A binder for this site has to solve two problems at once. The surface offers greasy and aromatic side chains that reward close, water-excluding packing, but acidic groups are scattered around them, and each one left buried without a partner carries a cost. The target is the HTH iclR-type domain-containing protein from Nonomuraea; domains of this family are typically the DNA-binding part of bacterial transcription regulators. The binder is a nanobody, a single antibody domain that makes contact mostly through three loops, CDR1 to CDR3. Every structure and binding outcome described here was computed by a structure prediction model, not measured.

Target sequence: MTDHHEVHDVQALSDVDIHVYEALASLAVEGRGAGLGELVHSTGLTEDEVRRSLATLTDQGHVLPKGDGFTLGPHTFEVEY
Starting nanobody: QVQLVETGGGLVQAGGSLRLSCAASGNIRSILIMGWFRQAPGKQRELVAAIHRVGPTDYADSVKGRFTISRDNTKGSVYLQMNSLKPEDTAVYYCAAQLFSRGRGGFKYWGRGTQVTVSS

The two are predicted to dock like this:
Amino acid sequence: MTDHHEVHDVQALSDVDIHVYEALASLAVEGRGAGLGELVHSTGLTEDEVRRSLATLTDQGHVLPKGDGFTLGPHTFEVEY
Amino acid sequence: QVQLVETGGGLVQAGGSLRLSCAASGNIRSILIMGWFRQAPGKQRELVAAIHRVGPTDYADSVKGRFTISRDNTKGSVYLQMNSLKPEDTAVYYCAAQLFSRGRGGFKYWGRGTQVTVSS
């Protein structure tokens, strides 16, 4: 049973996840996505680590599929209440 | 979670300059966007400038060309250089942060604000 107190609203991104996010930002330019191989090469992480991070980032909306690869999800400059 | 502390506000004459600083502490590695908002008495709080972790910035039309936002991700600091100040820039300026969160998110963490007063 999942603990709904959200003690683990801690789907906080790991250092690995943030590294993958930043690598994606530098690679996914001019409307094209970045592929898994590009991310593995850029980050120096294992393929498993990158796949795991992409899954987390995608689930949270920070990354979106783009063609055969990935791009950054939307951001907002609005106030959250 | 993060804590934000603004410094650099004060009284300045029209045409002058101020530099605001905002120091973040806590989970600063998770900060996605930092920004400055302002609120004058009787008015709605408005975005002044924001900067994304990976580079993109946004500015209110009223401050473009006069204000510059910058960020030091390693220190969790954001700065607002305000030049050519006008009396209508008078407001309490708030540092704000958006952390990585599920969905679109938004600015959730706020400092207590610093007063900027621009006199004629």
């Amino acid at each position: 049973m999942t603990d709904h107190h959200e003690v683990h609203d801690v789907q906080a991104l790991s250092d690995v996840d943030i590294h993958v996010y930043e690598a994606l930002a530098s690679l996914a330019v001019e409307g094209r996505g970045a592929g898994l191989g590009e991310l593995v090469h850029s980050t120096g992480l294992t393929e498993d680590e990158v796949r795991r991070s992409l899954a987390t980032l995608t689930d949270q909306g920070h990354v979106l599929p783009k063609g055969d690869g990935f791009t950054l999800g939307p951001h907002t400059f609005e106030v959250e209440y | 979670q993060v804590q934000l502390v603004e410094t650099g506000g004060g009284l300045v004459q029209a045409g002058g300059s101020l530099r605001l600083s905002c120091a973040a502490s806590g989970n600063i590695r998770s900060i996605l966007i930092m920004g400055w908002f302002r609120q004058a008495p009787g008015k709605q709080r408005e975005l002044v400038a924001a900067i994304h972790r990976v580079g993109p910035t946004d500015y209110a039309d009223s401050v473009k060309g006069r204000f510059t936002i910058s960020r030091d991700n390693t220190k969790g600091s954001v700065y607002l250089q305000m030049n050519s100040l006008k009396p209508e820039d008078t407001a309490v300026y708030y540092c704000a942060a958006q952390l990585f969160s599920r969905g679109r998110g938004g600015f959730k963490y706020w400092g207590r604000g610093t007063q900027v007063t621009v006199s004629s």

Residue numbers simply count along each chain as shown. On the target, Leu13, Tyr21, His75, Phe77 and Val79 form much of the packing surface, while Asp15, Glu22, Asp59, Glu78 and Glu80 supply negative charge. In the starting model, binder Phe100 sits among target Leu13, Tyr21 and His62, and binder Arg29, Arg53 and Arg102 pair with target Asp15, Glu22 and Asp59. This design is the first current lead.

## Variant 1: L32P, F100D, G106S

Binder Leu32, in CDR1, packs against target Tyr21. In CDR3, Phe100 packs on target Leu13, Tyr21 and His62, while Gly106 lies lightly against Thr76, Glu78 and Glu80. The three mutations are made together.

Predicted affinity is much lower, and the starting design remains the current lead. The model finds no reliable placement for the variant, so there are no new contacts to read. One plausible contributor is Asp100, which puts a negative charge where an uncharged ring had packed, but the mutations are not separated.

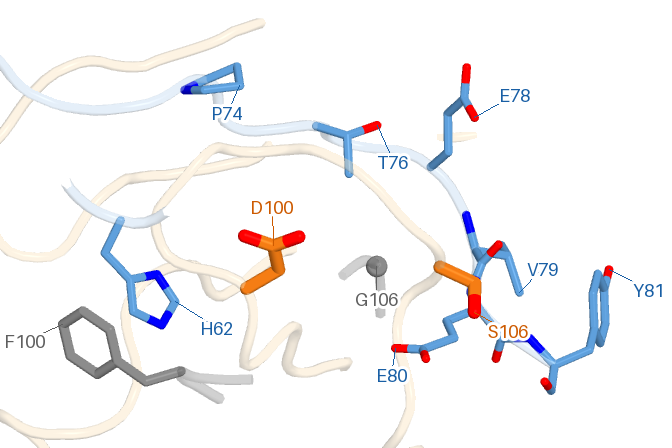
F100D and G106S near target His62, Thr76, Glu78 and Glu80, with old side chains in gray, new ones in orange and target residues in blue. The close-ups each come from a single predicted structure, whose polar contacts are dashed; the description keeps to bonds found in a majority of the models.

## Variant 2: S30M, P56Y, F107Y

Ser30 (CDR1) only grazes target Ile18, and Pro56 (CDR2) has no steady partner. Phe107 (CDR3) packs on target Phe77, while its backbone hydrogen-bonds with the backbone of Glu78 and Glu80.

With these mutations, predicted affinity is higher, and the variant becomes the current lead. Met30 now packs on target Leu13, and Tyr56 on Leu72 and His75. The Tyr107 side chain hydrogen-bonds to the backbone of Phe77 and packs on Phe77 and Val79. Elsewhere, Arg29 gains a hydrogen bond to the backbone of Leu13 and His52 reaches Phe77, though binder Asp58 now lies close to the like-charged Glu78. The added nonpolar and aromatic contact probably helps; which mutation matters most is open.

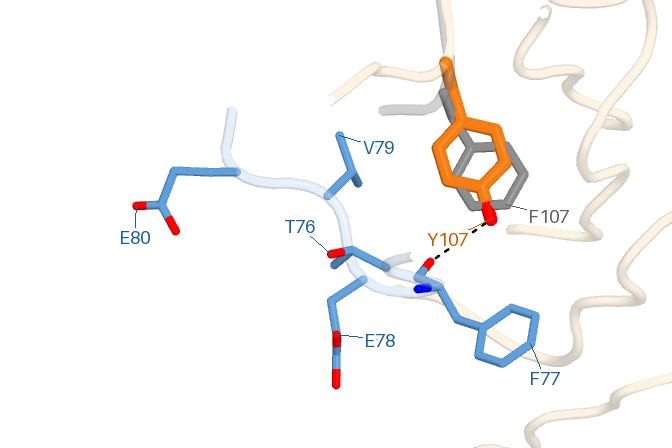
F107Y beside target Phe77, Glu78 and Val79.

## Variant 3: Y56V, T57D, R102F

Tyr56 packs on target Leu72 and His75, and its neighbor Thr57 brushes Phe77. Arg102, in CDR3, forms a salt bridge with target Asp59 and hydrogen-bonds to its backbone.

Predicted affinity is lower for this combination, so the current lead stands. Val56 shifts to Phe77, Asp57 still only brushes that residue, and Phe102 packs on target Val10 and Gln60. The hydrogen bond from Arg29 to Leu13 also disappears. Loss of the charge pair with Asp59 is a likely contributor, but the other two mutations could share the cost.

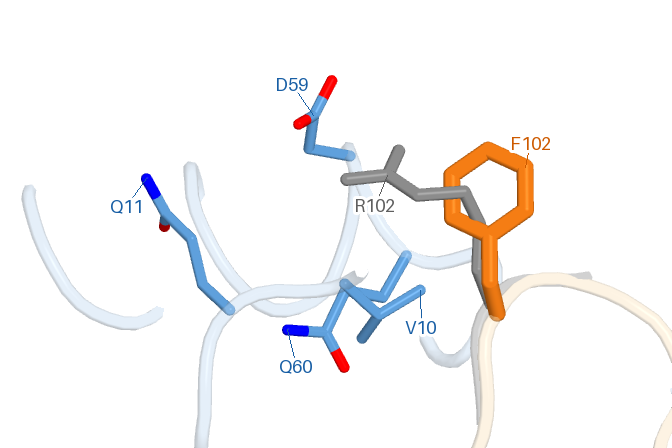
R102F near target Val10, Asp59 and Gln60.

## Variant 4: L32Y, D58P, G103T

Leu32 packs on target Tyr21. Asp58 (CDR2) packs on Phe77 despite its closeness to Glu78, and Gly103 (CDR3) shares a backbone-to-backbone hydrogen bond with target Gln60.

The result is a much lower predicted affinity, and the lead does not change. No trustworthy arrangement emerges at the interface. Thr103 is bulkier than glycine and may disturb the backbone contact, but nothing here isolates it from the other two mutations.

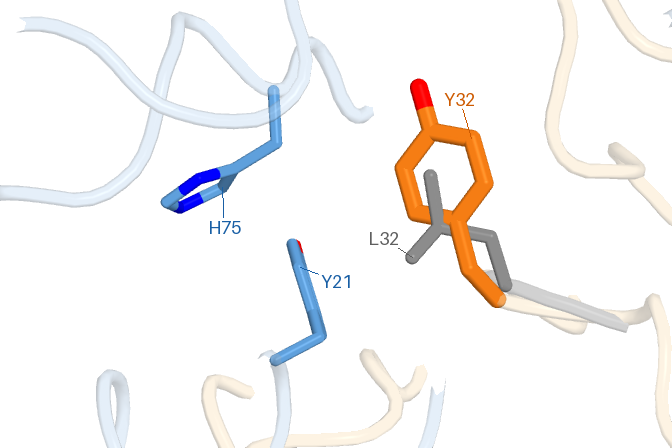
L32Y near target Tyr21 and His75, laid onto the earlier design's pose.

## Variant 5: F100H

This single mutation returns to Phe100, whose ring packs on target Leu13, Tyr21 and His62.

Predicted affinity is much lower, leaving the current lead in place. The model no longer places the binder with confidence. Histidine is still aromatic, but it is more polar than phenylalanine, which probably suits these packing partners less well.

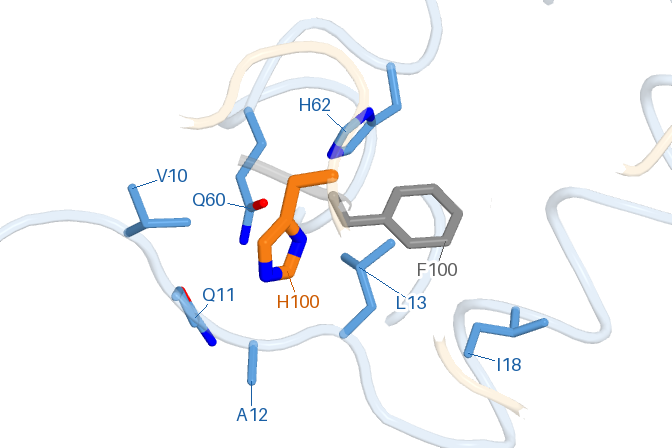
F100H near target Leu13, Ile18 and His62.

## Variant 6: R53T

Arg53, in CDR2, packs on target Tyr21 and forms a salt bridge with Glu22.

Taking it away makes predicted affinity lower, and the lead is kept. Thr53 makes only slight contact with Tyr21 and Glu22. Arg29 also loses both its salt bridge to Asp15 and its hydrogen bond to the backbone of Leu13, and Arg102 loses its hydrogen bond to the backbone of Asp59. The simplest inference is that uncharged, shorter threonine leaves Glu22 without its positive partner.

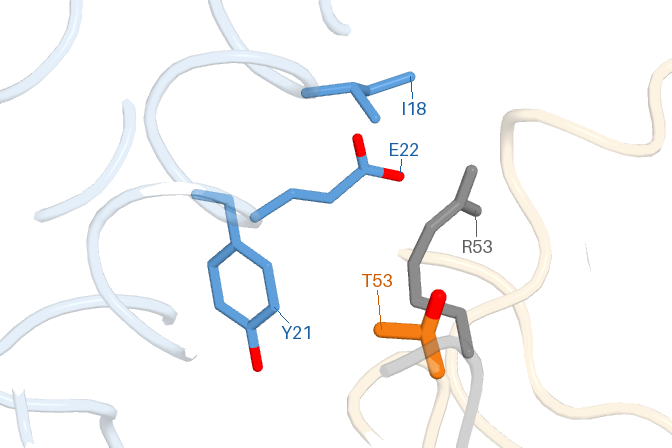
R53T beside target Tyr21 and Glu22.

## Variant 7: Y107F

This mutation restores the starting residue at position 107 while keeping Met30 and Tyr56. In the lead, Tyr107 packs on target Phe77 and Val79 and hydrogen-bonds to the backbone of Phe77.

Predicted affinity is about the same, and the lead is retained. Phe107 touches Glu78 and Val79 only lightly, while binder Arg104 gains a salt bridge with Glu78 and Asp58 is no longer close to that acid. These gains may offset the lost hydrogen bond. The comparison also suggests that the improvement in variant 2 did not depend on F107Y alone.

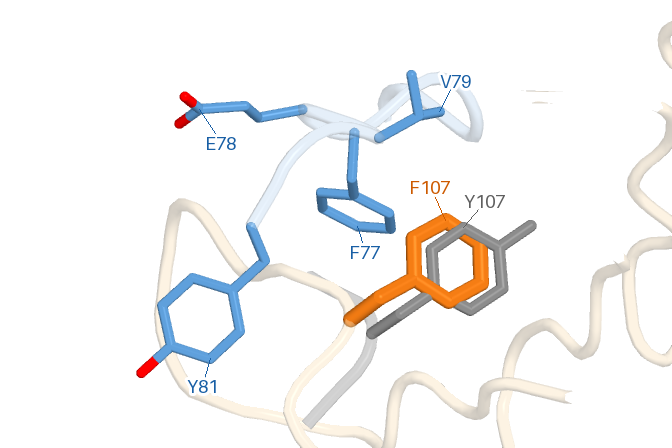
Y107F near target Phe77, Glu78 and Val79.

## Variant 8: F100Y

Phe100 again packs on target Leu13, Tyr21 and His62; the mutation adds one hydroxyl group to its ring.

Much lower predicted affinity follows, and the lead holds. Tyr100 keeps all three partners and adds Ile18, but the whole pose shifts: His52 and Asp58 lose their packing on Phe77, and Phe37 moves from Val79 to Phe77. Local contacts therefore do not explain the size of the drop. The polar hydroxyl may be poorly accommodated here.

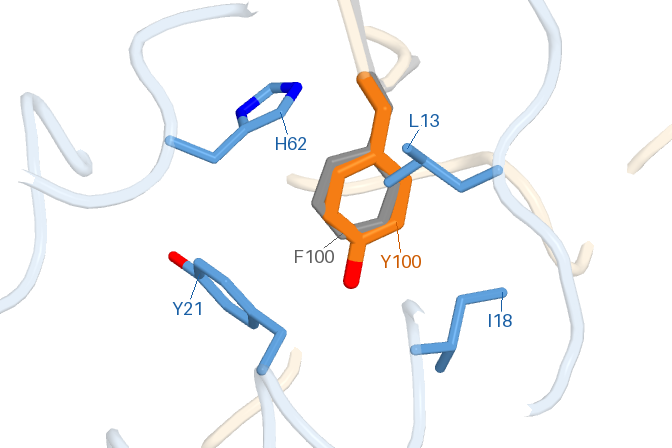
F100Y among target Leu13, Ile18, Tyr21 and His62.

## Variant 9: H52T

His52, in CDR2, hydrogen-bonds to target Tyr21 and packs on Tyr21, His75 and Phe77.

Here predicted affinity is much lower, so the lead is unchanged. The model offers no dependable pose. Threonine is smaller and has no aromatic ring, so it probably cannot replace histidine's packing across three aromatic residues.

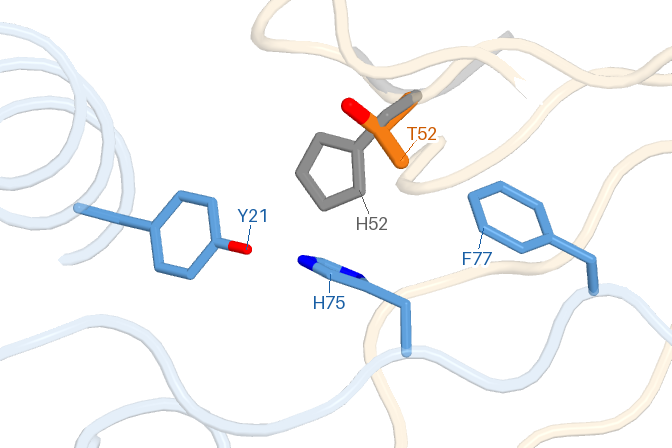
H52T near target Tyr21, His75 and Phe77.

## Variant 10: S101N

Ser101, in CDR3, makes only light contact with target Gln60 and His62.

Predicted affinity is lower with asparagine, and the lead carries on as before. Asn101 adds a light touch on Gln11, but the pose shifts. Arg29 loses its hydrogen bond to the backbone of Leu13, and His52 and Asp58 lose Phe77, while Ile33 gains packing on Thr76. Asparagine's greater size may be what disturbs the fit.

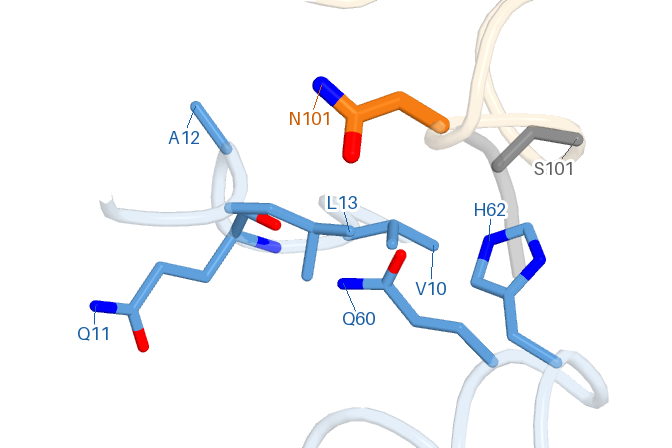
S101N near target Gln11, Gln60 and His62.

## Variant 11: A50W

Ala50, in CDR2, packs on target Phe77. The mutation replaces one of the smallest side chains with the largest.

Predicted affinity barely moves, and the existing lead is kept. Trp50 packs on both Thr76 and Phe77, and Tyr56 gains a hydrogen bond to the backbone of Ala25. In the shifted pose, however, Leu47, His52 and Asp58 give up their packing on Phe77. The larger aromatic surface seems to be paid for by contacts lost nearby.

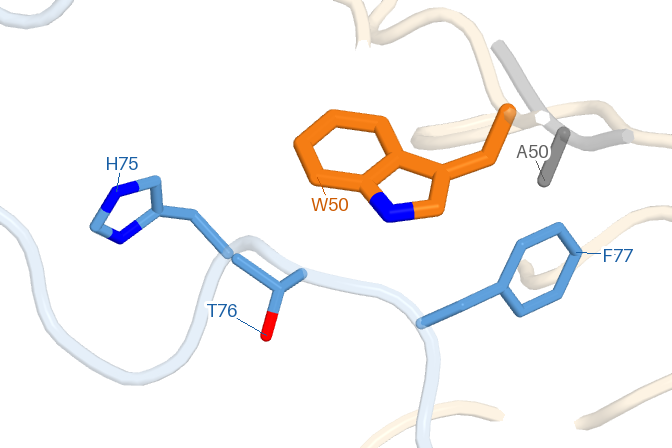
A50W beside target His75, Thr76 and Phe77.

## Variant 12: F100L

This mutation keeps position 100 nonpolar but removes the ring that packs on target Leu13, Tyr21 and His62.

Predicted affinity is much lower, and the lead stays put. Leu100 still packs on the same three residues, yet the pose shifts, costing Arg29 its hydrogen bond to Leu13 and His52 its packing on Phe77. A list of partners does not capture the loss; the missing aromatic ring is a reasonable suspect.

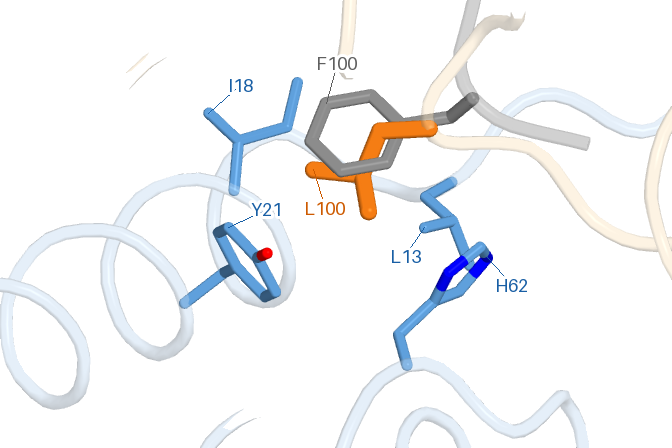
F100L among target Leu13, Ile18, Tyr21 and His62.

## Variant 13: L32T

Leu32 packs on target Tyr21. Threonine is smaller and more polar.

Predicted affinity is much higher, and this variant becomes the current lead. Thr32 has no steady target contact, while Tyr56 gains packing on Phe77. That one gain hardly accounts for so large a change. It may be that leucine's greasy side chain was simply not needed here, but the contacts leave the cause unsettled.

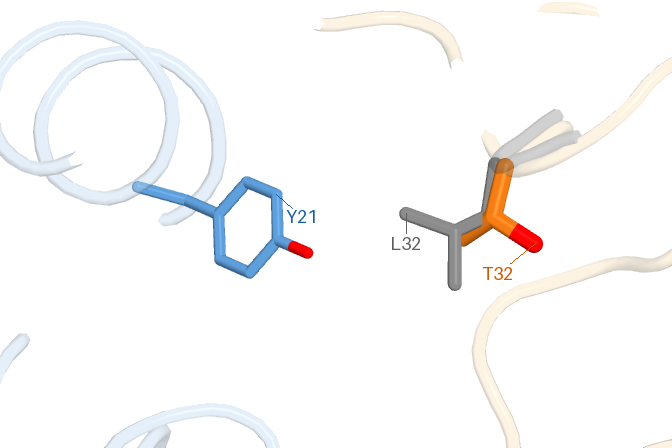
L32T near target Tyr21.

## Variant 14: R29K, R53I, Y107F

Arg29 forms a salt bridge with target Asp15 and hydrogen-bonds to the backbone of Leu13. Arg53 packs on Tyr21 and pairs with Glu22, and Tyr107 packs on Phe77 and Val79 while hydrogen-bonding to the backbone of Phe77.

The combination has much lower predicted affinity, so variant 13 remains the lead. No confident interface is produced. Uncharged Ile53 cannot pair with Glu22, a likely part of the problem, but the separate effects remain unknown.

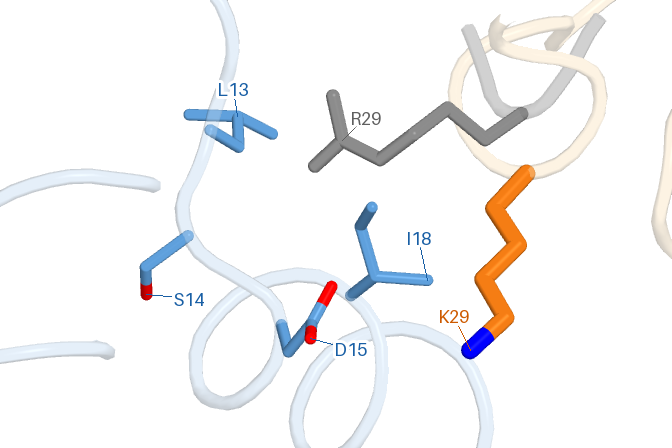
R29K near target Leu13, Asp15 and Ile18.

## Variant 15: R29F, A50V, D58W

Arg29 holds Asp15 and the backbone of Leu13, as before. Ala50 and Asp58 both pack on target Phe77, with Asp58 close to Glu78.

Again predicted affinity is much lower, and the lead is not replaced. The binder's position cannot be modelled reliably. Phe29 lacks the positive charge that answers Asp15, which probably hurts, though the two CDR2 mutations may also contribute.

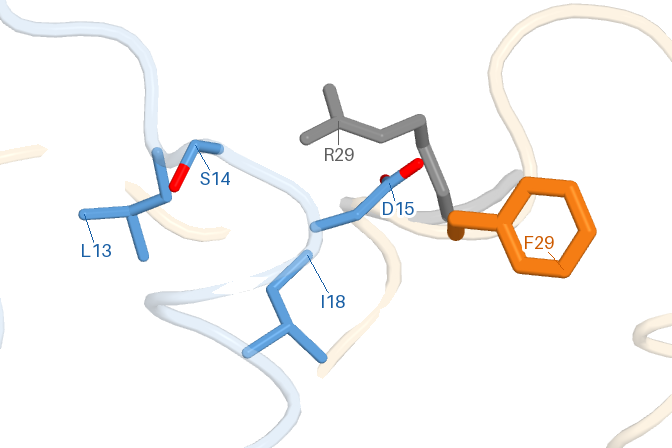
R29F near target Leu13, Asp15 and Ile18, laid onto the earlier design's pose.

## Variant 16: I51Y, D58A, F100L

Ile51 (CDR2) lightly touches target Phe77, and Asp58 packs on it near Glu78. Phe100 now packs on Leu13, Ile18, Tyr21 and His62.

Predicted affinity is much lower, and variant 13 keeps its place. The model gives no firm pose. F100L was similarly harmful alone in the earlier lead, so it may account for much of this result; I51Y and D58A remain unjudged.

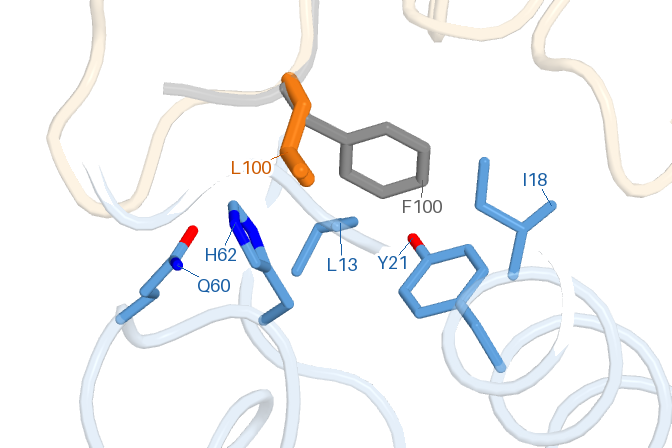
F100L near target Leu13, Tyr21 and His62, laid onto the earlier design's pose.

## The overall best design

Variant 13 is the overall best, with much higher predicted affinity than the starting design. It carries S30M, L32T, P56Y and F107Y.

Final nanobody: QVQLVETGGGLVQAGGSLRLSCAASGNIRMITIMGWFRQAPGKQRELVAAIHRVGYTDYADSVKGRFTISRDNTKGSVYLQMNSLKPEDTAVYYCAAQLFSRGRGGYKYWGRGTQVTVSS

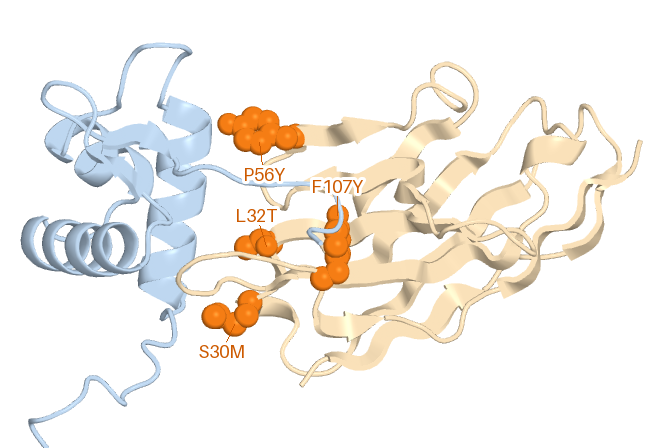
The whole final complex, with the target in pale blue, the binder in pale orange and the side chains that differ from the start as orange spheres.

## What this target wants from a binder

The predictions favor phenylalanine at binder position 100, facing target Leu13, Ile18, Tyr21 and His62. Histidine, tyrosine and leucine each do much worse there alone, which points to a side chain both aromatic and free of polar groups. Histidine at 52 also looks important for Tyr21, His75 and Phe77, although only threonine was tried in its place.

Around this core, the site favors positive charge. Arg53 opposite Glu22 has the clearest support, because R53T alone lowers predicted affinity. Arg29 opposite Asp15 and Arg102 opposite Asp59 make sense chemically, but their replacements were tested only in combinations.

Met30 and Tyr56 arrived with an improvement and add packing, though their separate shares are unknown. Threonine is favored at 32, for reasons the contacts do not settle. Position 107 accepts tyrosine or phenylalanine, and position 50 accepts alanine or tryptophan, so extra bulk there brings no predicted gain. At 101, serine is favored over the larger asparagine.

The changes to avoid are polar or non-aromatic replacements at 100, loss of the histidine at 52 and loss of the positive charge at 53. Positions 58, 103 and 106 remain open questions, since their mutations were tried only alongside others.